The target is a GTP cyclohydrolase from Streptococcaceae, or possibly one domain of it.

Target sequence: MAFEQTNGRYASFGVVTSLPGEVIDSFWYVIDHYLKGVIPLKSVIRFSIKNRRGKITLVFSQEGYKNVLAVDLSSRFDPFYPSTILVMDKQGKETITLPDEVTLL

Starting nanobody, numbered sequentially along the chain: EVQLVESGGGLVQPGGSLRLSCAASGYTFGINTMGWYRQAPGKGREFVAAINRGGNTLYADSVKGRFTISRDNSKNTVYLQMNSLRAEDTAVYYCAAQTEYYPYKAYWGQGTQVTVSS

A model of the two together, with the target as the first chain:
């Protein structure tokens, strides 16, 4: 199972240039406090950034898992934020990235 | 601690070419990926192209085949060759650079104006 042996946490060019640091940190918080040890995580997991009454809601999904998890954040939604974020674990190197940026990794 | 200075913007006719440069200075050790965004009046900032230290590239669909990003790691400089320019390419072009590890940090230039007009 992925995300069990964290050796480093990284964020891609598109993520760092498009999202505030507090929003980036929220992805790790959700993984650590809502997902690890609760759901058997695969090496690639997906989040949608949704607008819920002007605030961000993160919606988790992954291949082969039929339930979704939604977490409301206090951070304001911005329509220019990316709508889809991938988080990838490669042998303990955990990277938040955009779908289009996988070729840069 | 990191400064980015763009150059090479200007006025050009449709179908013409420009080459933008962005030189990074200061403490550049942790910089991996550099790239370009652009912003037209009244619009949001749009990704254009990026290149990592190893030379891997990514382009927005709107510029593929017309723009080429490259870098000179010895000069900490990234270049954007813009060919077959169109009116819709008119924008302020911003260089950006990032550290990929915590604390995650993006650095931005002041921007250079590109105007494509008859």

Every structure and outcome below is a computed prediction, and no binding was measured.

If F29S and Y101E are applied to the starting binder, binding is predicted to go up. Position 29 in CDR1 makes no steady target contact with either side chain. In CDR3, Y101 packs against target Y10, whereas glutamate does not. Binder E100 also loses its packing on Y10 and its backbone hydrogen bond to target A11, and binder F47 leaves target F13. These losses do not explain the gain. The design becomes the parent, the best so far, on which further substitutions are made.

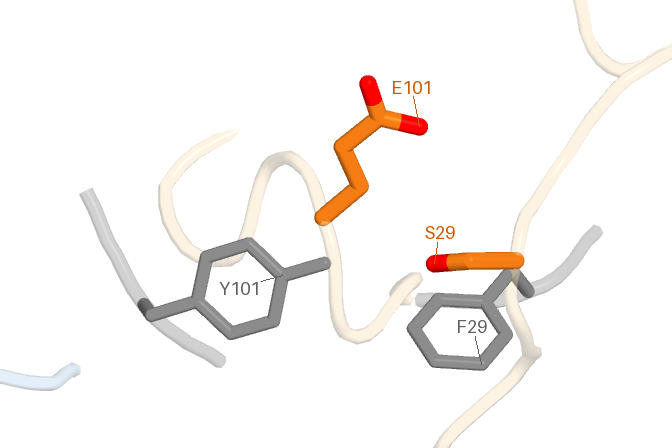
Y101E and F29S, with the old binder overlaid on the new pose and no target residue near enough to draw; close-ups show old side chains in gray, new ones in orange and target residues in blue. Here and below, any dashes link polar atoms that lie close in one sampled model; the description keeps to bonds found in a majority of the models.

Evaluating A96L with K105Y suggests much poorer predicted binding, and no reliable complex emerges. In the parent's CDR3, A96 packs against target F13, while K105 only grazes target V16. Leucine may crowd the F13 ring, although the tyrosine could also be responsible. Neither is kept.

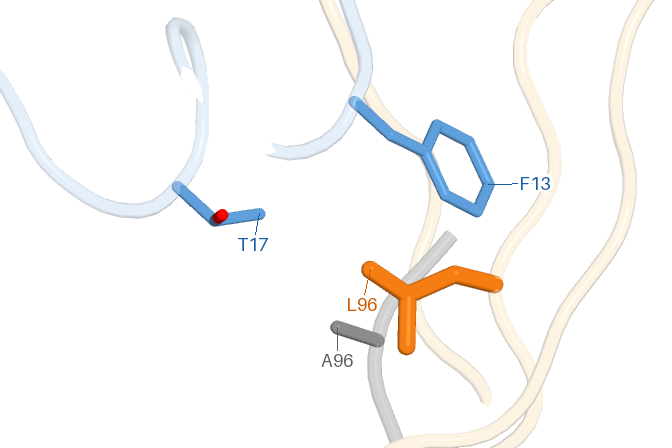
A96L beside target F13 and T17.

The model suggests that A50P leaves affinity lower than before. This CDR2 position packs against target F13 as either alanine or proline, so the contacts do not explain the drop. Proline lacks a backbone NH and may distort the binder's strand. The parent stands.

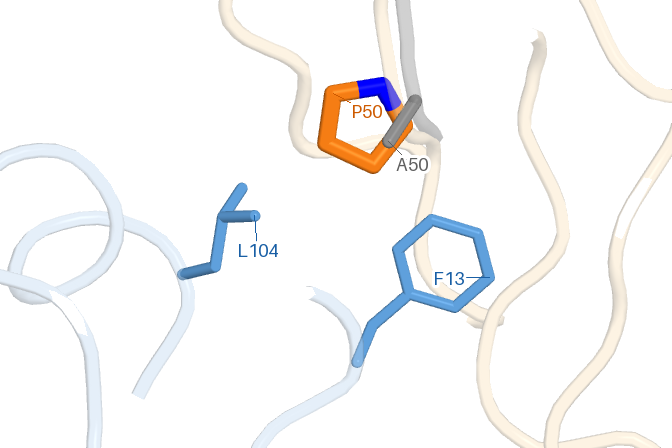
A50P with target F13 and L104.

If A50L and A96M are applied together, predicted binding falls sharply, and the binder cannot be placed with confidence. Both alanines touch target F13 in the parent. Enlarging them at once may overfill the space around that ring, so hydrophobicity alone appears to be no guarantee of fit. Both are discarded.

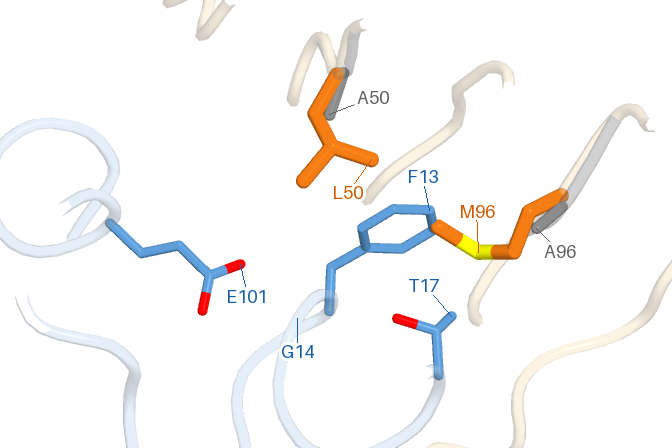
A50L and A96M overlaid on the parent's pose, with target F13, G14, T17 and E101.

Evaluating N56L, L58V and A106G suggests far weaker predicted binding, with no dependable pose. In CDR2 of the parent, N56 brushes target T103 and L104, and L58 packs against target D100, E101 and L104. In CDR3, A106 rests on target V16 and T17. Shortening both packing side chains may remove support from separate patches. None is retained.

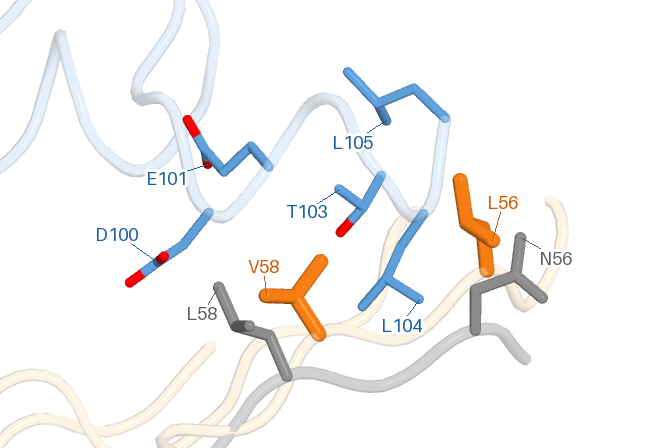
L58V and N56L near target D100, E101, T103, L104 and L105.

The model suggests that G35K, N56F and Y104F leave affinity much lower, and it finds no convincing complex. The parent's G35, in CDR1, lies at the edge of target F13, and N56 makes only slight contact. Y104, in CDR3, packs against target R9, Y10, A11 and I24 and hydrogen bonds to W28 and the R9 backbone. Phenylalanine removes its hydroxyl, while lysine brings bulk and charge toward F13. The effects cannot be separated, and the parent stays.

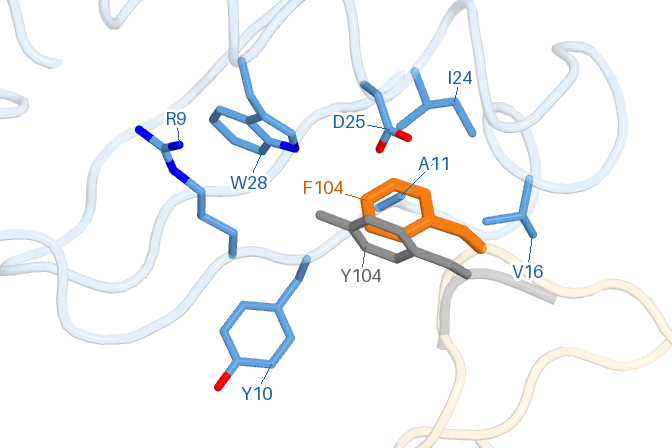
Y104F overlaid on the parent's pose, with target R9, Y10, A11, I24 and W28 among the residues drawn.

If T33V and L58E are applied, binding is expected to stay about flat. Valine preserves the packing of CDR1 position 33 on target F13. E58 keeps contact with target L104 and trades packing on D100 and E101 for a hydrogen bond to T103. The backbone of binder T57 also bonds to T103. Gains and losses may cancel, and the parent is unchanged.

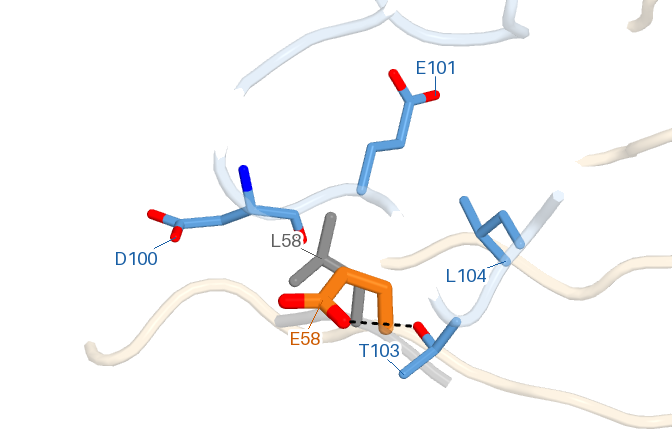
L58E with target D100, E101, T103 and L104.

Evaluating T33V with Y102D suggests better modelled binding. V33 again packs against target F13, and the bond from binder T57 to target T103 reappears. Valine resembles threonine in shape but has a methyl in place of the hydroxyl, which plausibly suits an aromatic neighbor. Position 102 in CDR3 has no steady contact before or after, yet its contribution cannot be excluded. This design is the new parent.

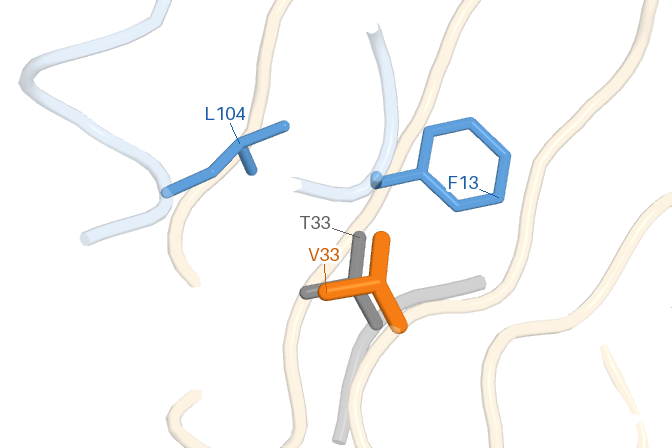
T33V with target F13 and L104.

The model suggests that N32D and N56G lower affinity. Position 32 in CDR1 stays clear of the target. G56 still grazes target L104 but no longer T103, and binder T57 loses its bond to T103, although binder Q98 gains one to the backbone of target F13. Glycine may loosen CDR2. The pair is dropped.

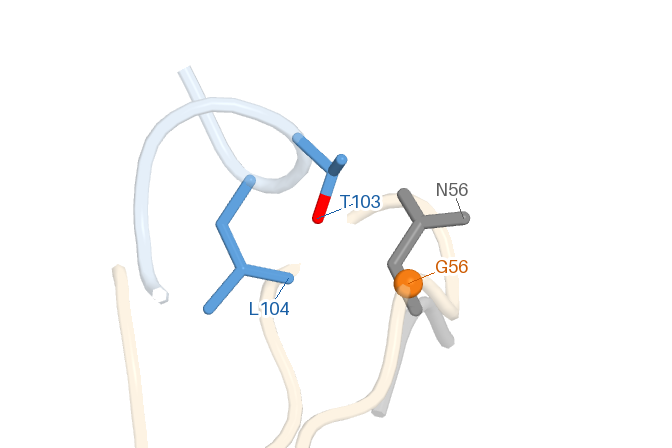
N56G near target T103 and L104.

If A97Y and Y104K are applied, predicted binding goes down steeply. Position 97 in CDR3 hardly touches target F13 in either form. K104 forms a salt bridge with target D25 but gives up the tyrosine's packing on R9, Y10, A11, I24 and W28 and its hydrogen bond to W28. An exposed ion pair probably cannot replace a well-seated ring. The parent is retained.

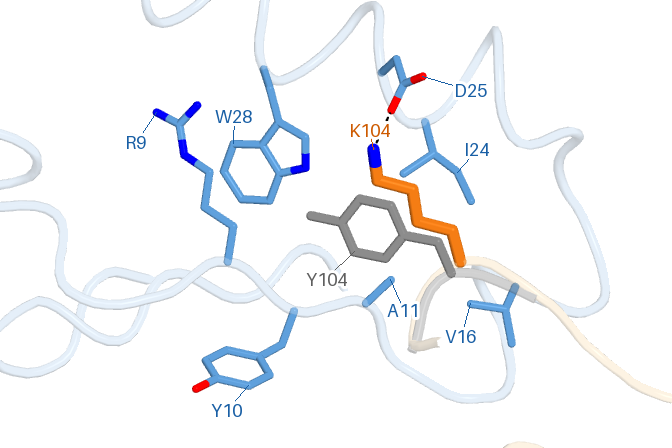
Y104K among target residues including Y10, I24, D25 and W28.

Evaluating G35A alone suggests much poorer computed binding, with no trustworthy pose. The parent's glycine makes only marginal contact with target F13, yet an added methyl is enough to cause the drop. The likely value of glycine is the room it leaves for that ring. G35 stays.

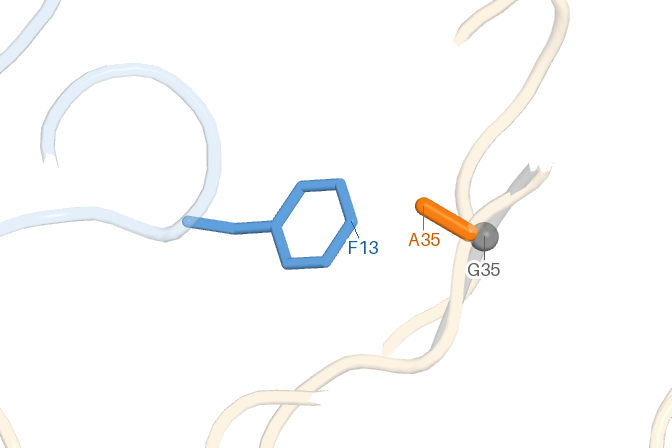
G35A overlaid on the parent's pose, beside target F13.

The model suggests that A50E leaves affinity higher than before. Glutamate keeps the contact with target F13 and extends to target E101 and L104. Meanwhile, binder L58 loses its packing on L104, and T57 its bond to T103. The longer reach apparently outweighs both these losses and the like charge of nearby E101. A50E is carried forward.

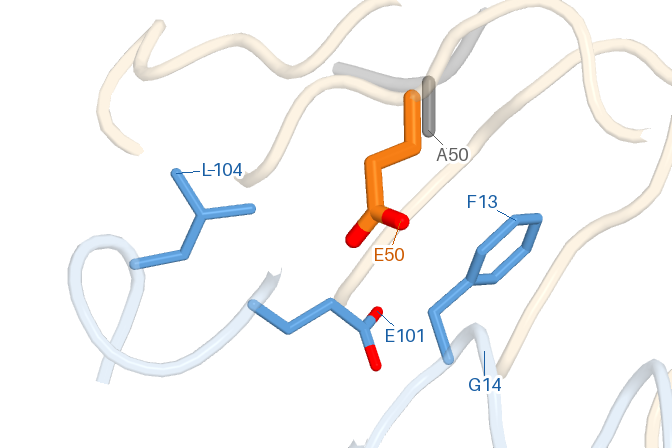
A50E with target F13, G14, E101 and L104.

If G30S, E50A and N56K are applied, binding is predicted to fall markedly. Position 30 in CDR1 remains out of contact, and K56 only skims target T103 and L104. A50 retains target F13 but loses E101 and L104. Binder L58 regains packing on L104, and binder N52 and Q98 bond to the target backbone at L104 and F13, respectively. Removing the helpful glutamate probably accounts for part of the decline. The parent stands.

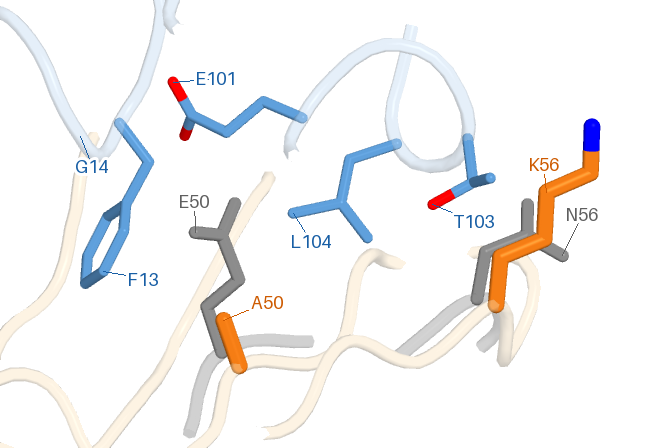
E50A and N56K with target F13, G14, E101, T103 and L104.

Evaluating G35V, L58I and K105Y suggests far poorer predicted binding, and the pose is uncertain. In the parent, L58 packs against target D100 and E101, and K105 brushes target V16. Since even alanine is disfavored at position 35, valine crowding target F13 could be sufficient explanation, and little can be learned about the other substitutions. All are discarded.

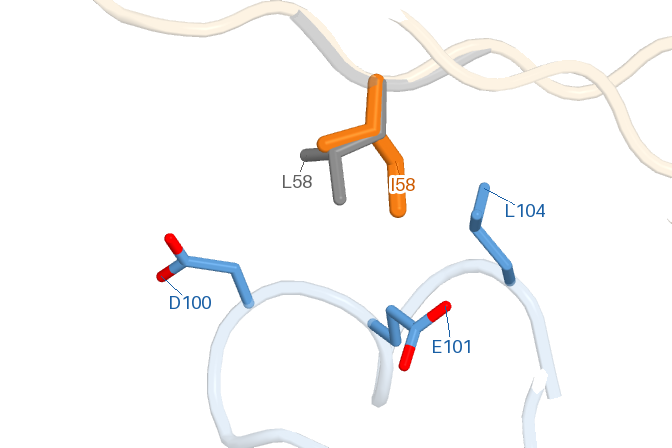
L58I overlaid on the parent's pose, with target D100, E101 and L104.

The model suggests that N32D, N56K and P103S raise affinity. D32 makes no steady contact, and K56 stays peripheral, near target T103 and L104. In CDR3, P103 only grazes target A11 and V16, whereas serine packs against target Y10 and hydrogen bonds to the A11 backbone. Binder Y104 adds a bond to the Y10 backbone. Replacing proline may let the loop settle against this strand, though its effect is not isolated. All three enter the parent.

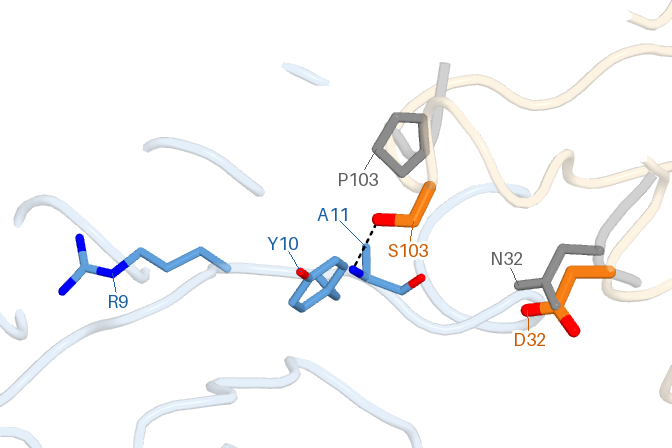
P103S and N32D, with target R9, Y10 and A11.

If G35D, L58G and Y104I are applied, predicted binding drops greatly, and no confident placement is found. Aspartate puts charge near target F13, glycine removes the side chain that packs on target D100, E101 and L104, and isoleucine replaces the ring lying against target R9, Y10, A11 and I24. Any of these could be damaging, and none is kept.

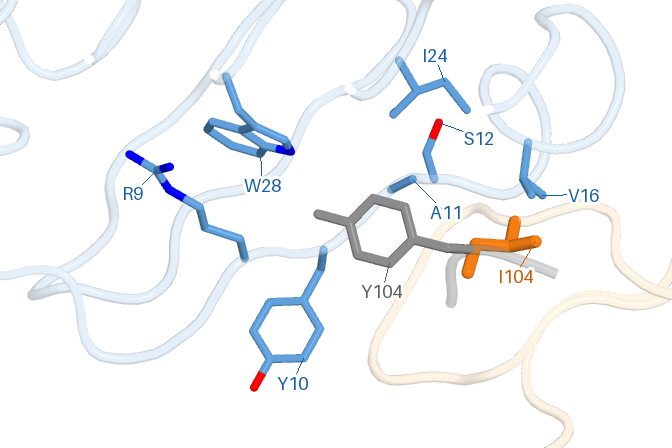
Y104I overlaid on the parent's pose, among target residues including R9, Y10, A11, I24 and W28.

Evaluating K56L with L58P suggests much weaker predicted binding. L56 now packs on target L104, as does P58, but position 58 loses target D100 and E101. Binder E50 also loses its packing on E101 and L104, and S103 its packing on target Y10. Proline may distort CDR2, with effects that spread across the interface. The parent remains.

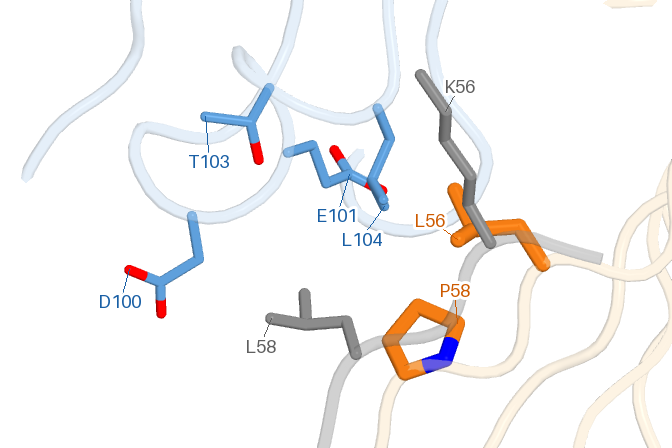
L58P and K56L with target D100, E101, T103 and L104.

The model suggests that S103N and Y104F leave affinity about where it was. Asparagine preserves the bond to the target A11 backbone and packs on Y10 and A11. F104 keeps the packing on target R9, Y10, A11 and I24 but loses the hydrogen bonds to W28 and the R9 and Y10 backbone. The ring thus seems more important than the hydroxyl, unless asparagine compensates. The parent is kept.

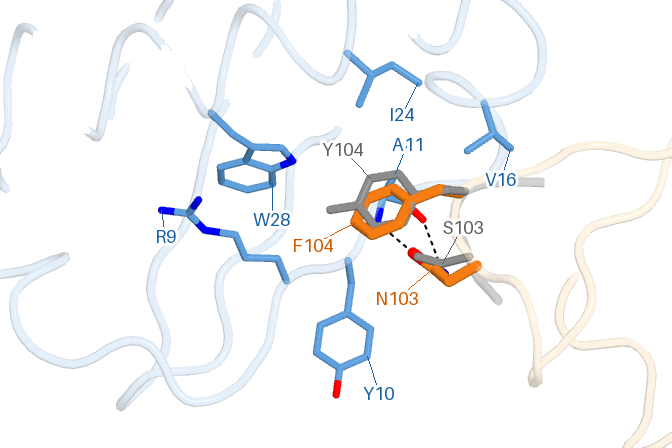
Y104F and S103N with target R9, Y10, A11, V16, I24 and W28.

If E50A and Y104E are applied, binding is expected to go down sharply. A50 again touches only target F13. E104 abandons the tyrosine's packing and hydrogen bonds and brings a negative charge close to target D25, while binder S103 loses its bond to target A11. Lost packing and repulsion probably both contribute. Neither substitution is adopted.

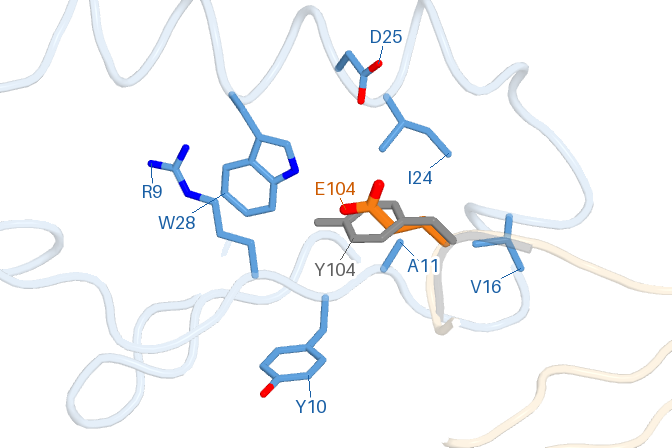
Y104E among target residues including Y10, I24, D25 and W28.

The best design overall carries F29S, N32D, T33V, A50E, N56K, Y101E, Y102D and P103S. It has a confidently modelled interface and is predicted to bind far better than the starting nanobody.

Final sequence: EVQLVESGGGLVQPGGSLRLSCAASGYTSGIDVMGWYRQAPGKGREFVAEINRGGKTLYADSVKGRFTISRDNSKNTVYLQMNSLRAEDTAVYYCAAQTEEDSYKAYWGQGTQVTVSS

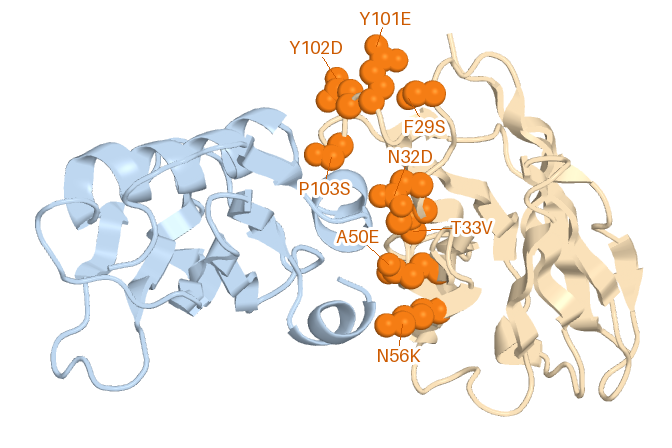
The final complex, with the target in pale blue, the binder in pale orange and side chains that differ from the start as orange spheres.

The predictions favor a binder that fits closely around target F13, using V33, framework Y37, E50, A96 and Q98. Position 35 should remain glycine, and alanine is the safest choice at 96, although larger residues there were tested only in combination. Alongside, binder A106 and framework W108 and Y37 cover target T17, with Y37 supplying a hydrogen bond.

At target R9 to A11 and I24, the predictions favor an aromatic ring at binder position 104, with tyrosine also bonding to target W28. A small polar residue at 103 can bond to the A11 backbone. Against target D100 to L104, they favor the reach of glutamate at binder position 50, with N52 bonding to the L104 backbone and leucine packing at 58, where glutamate also appears tolerated. The changes to avoid are added bulk at position 35, proline at 50 or 58, and a charged side chain in place of the ring at 104.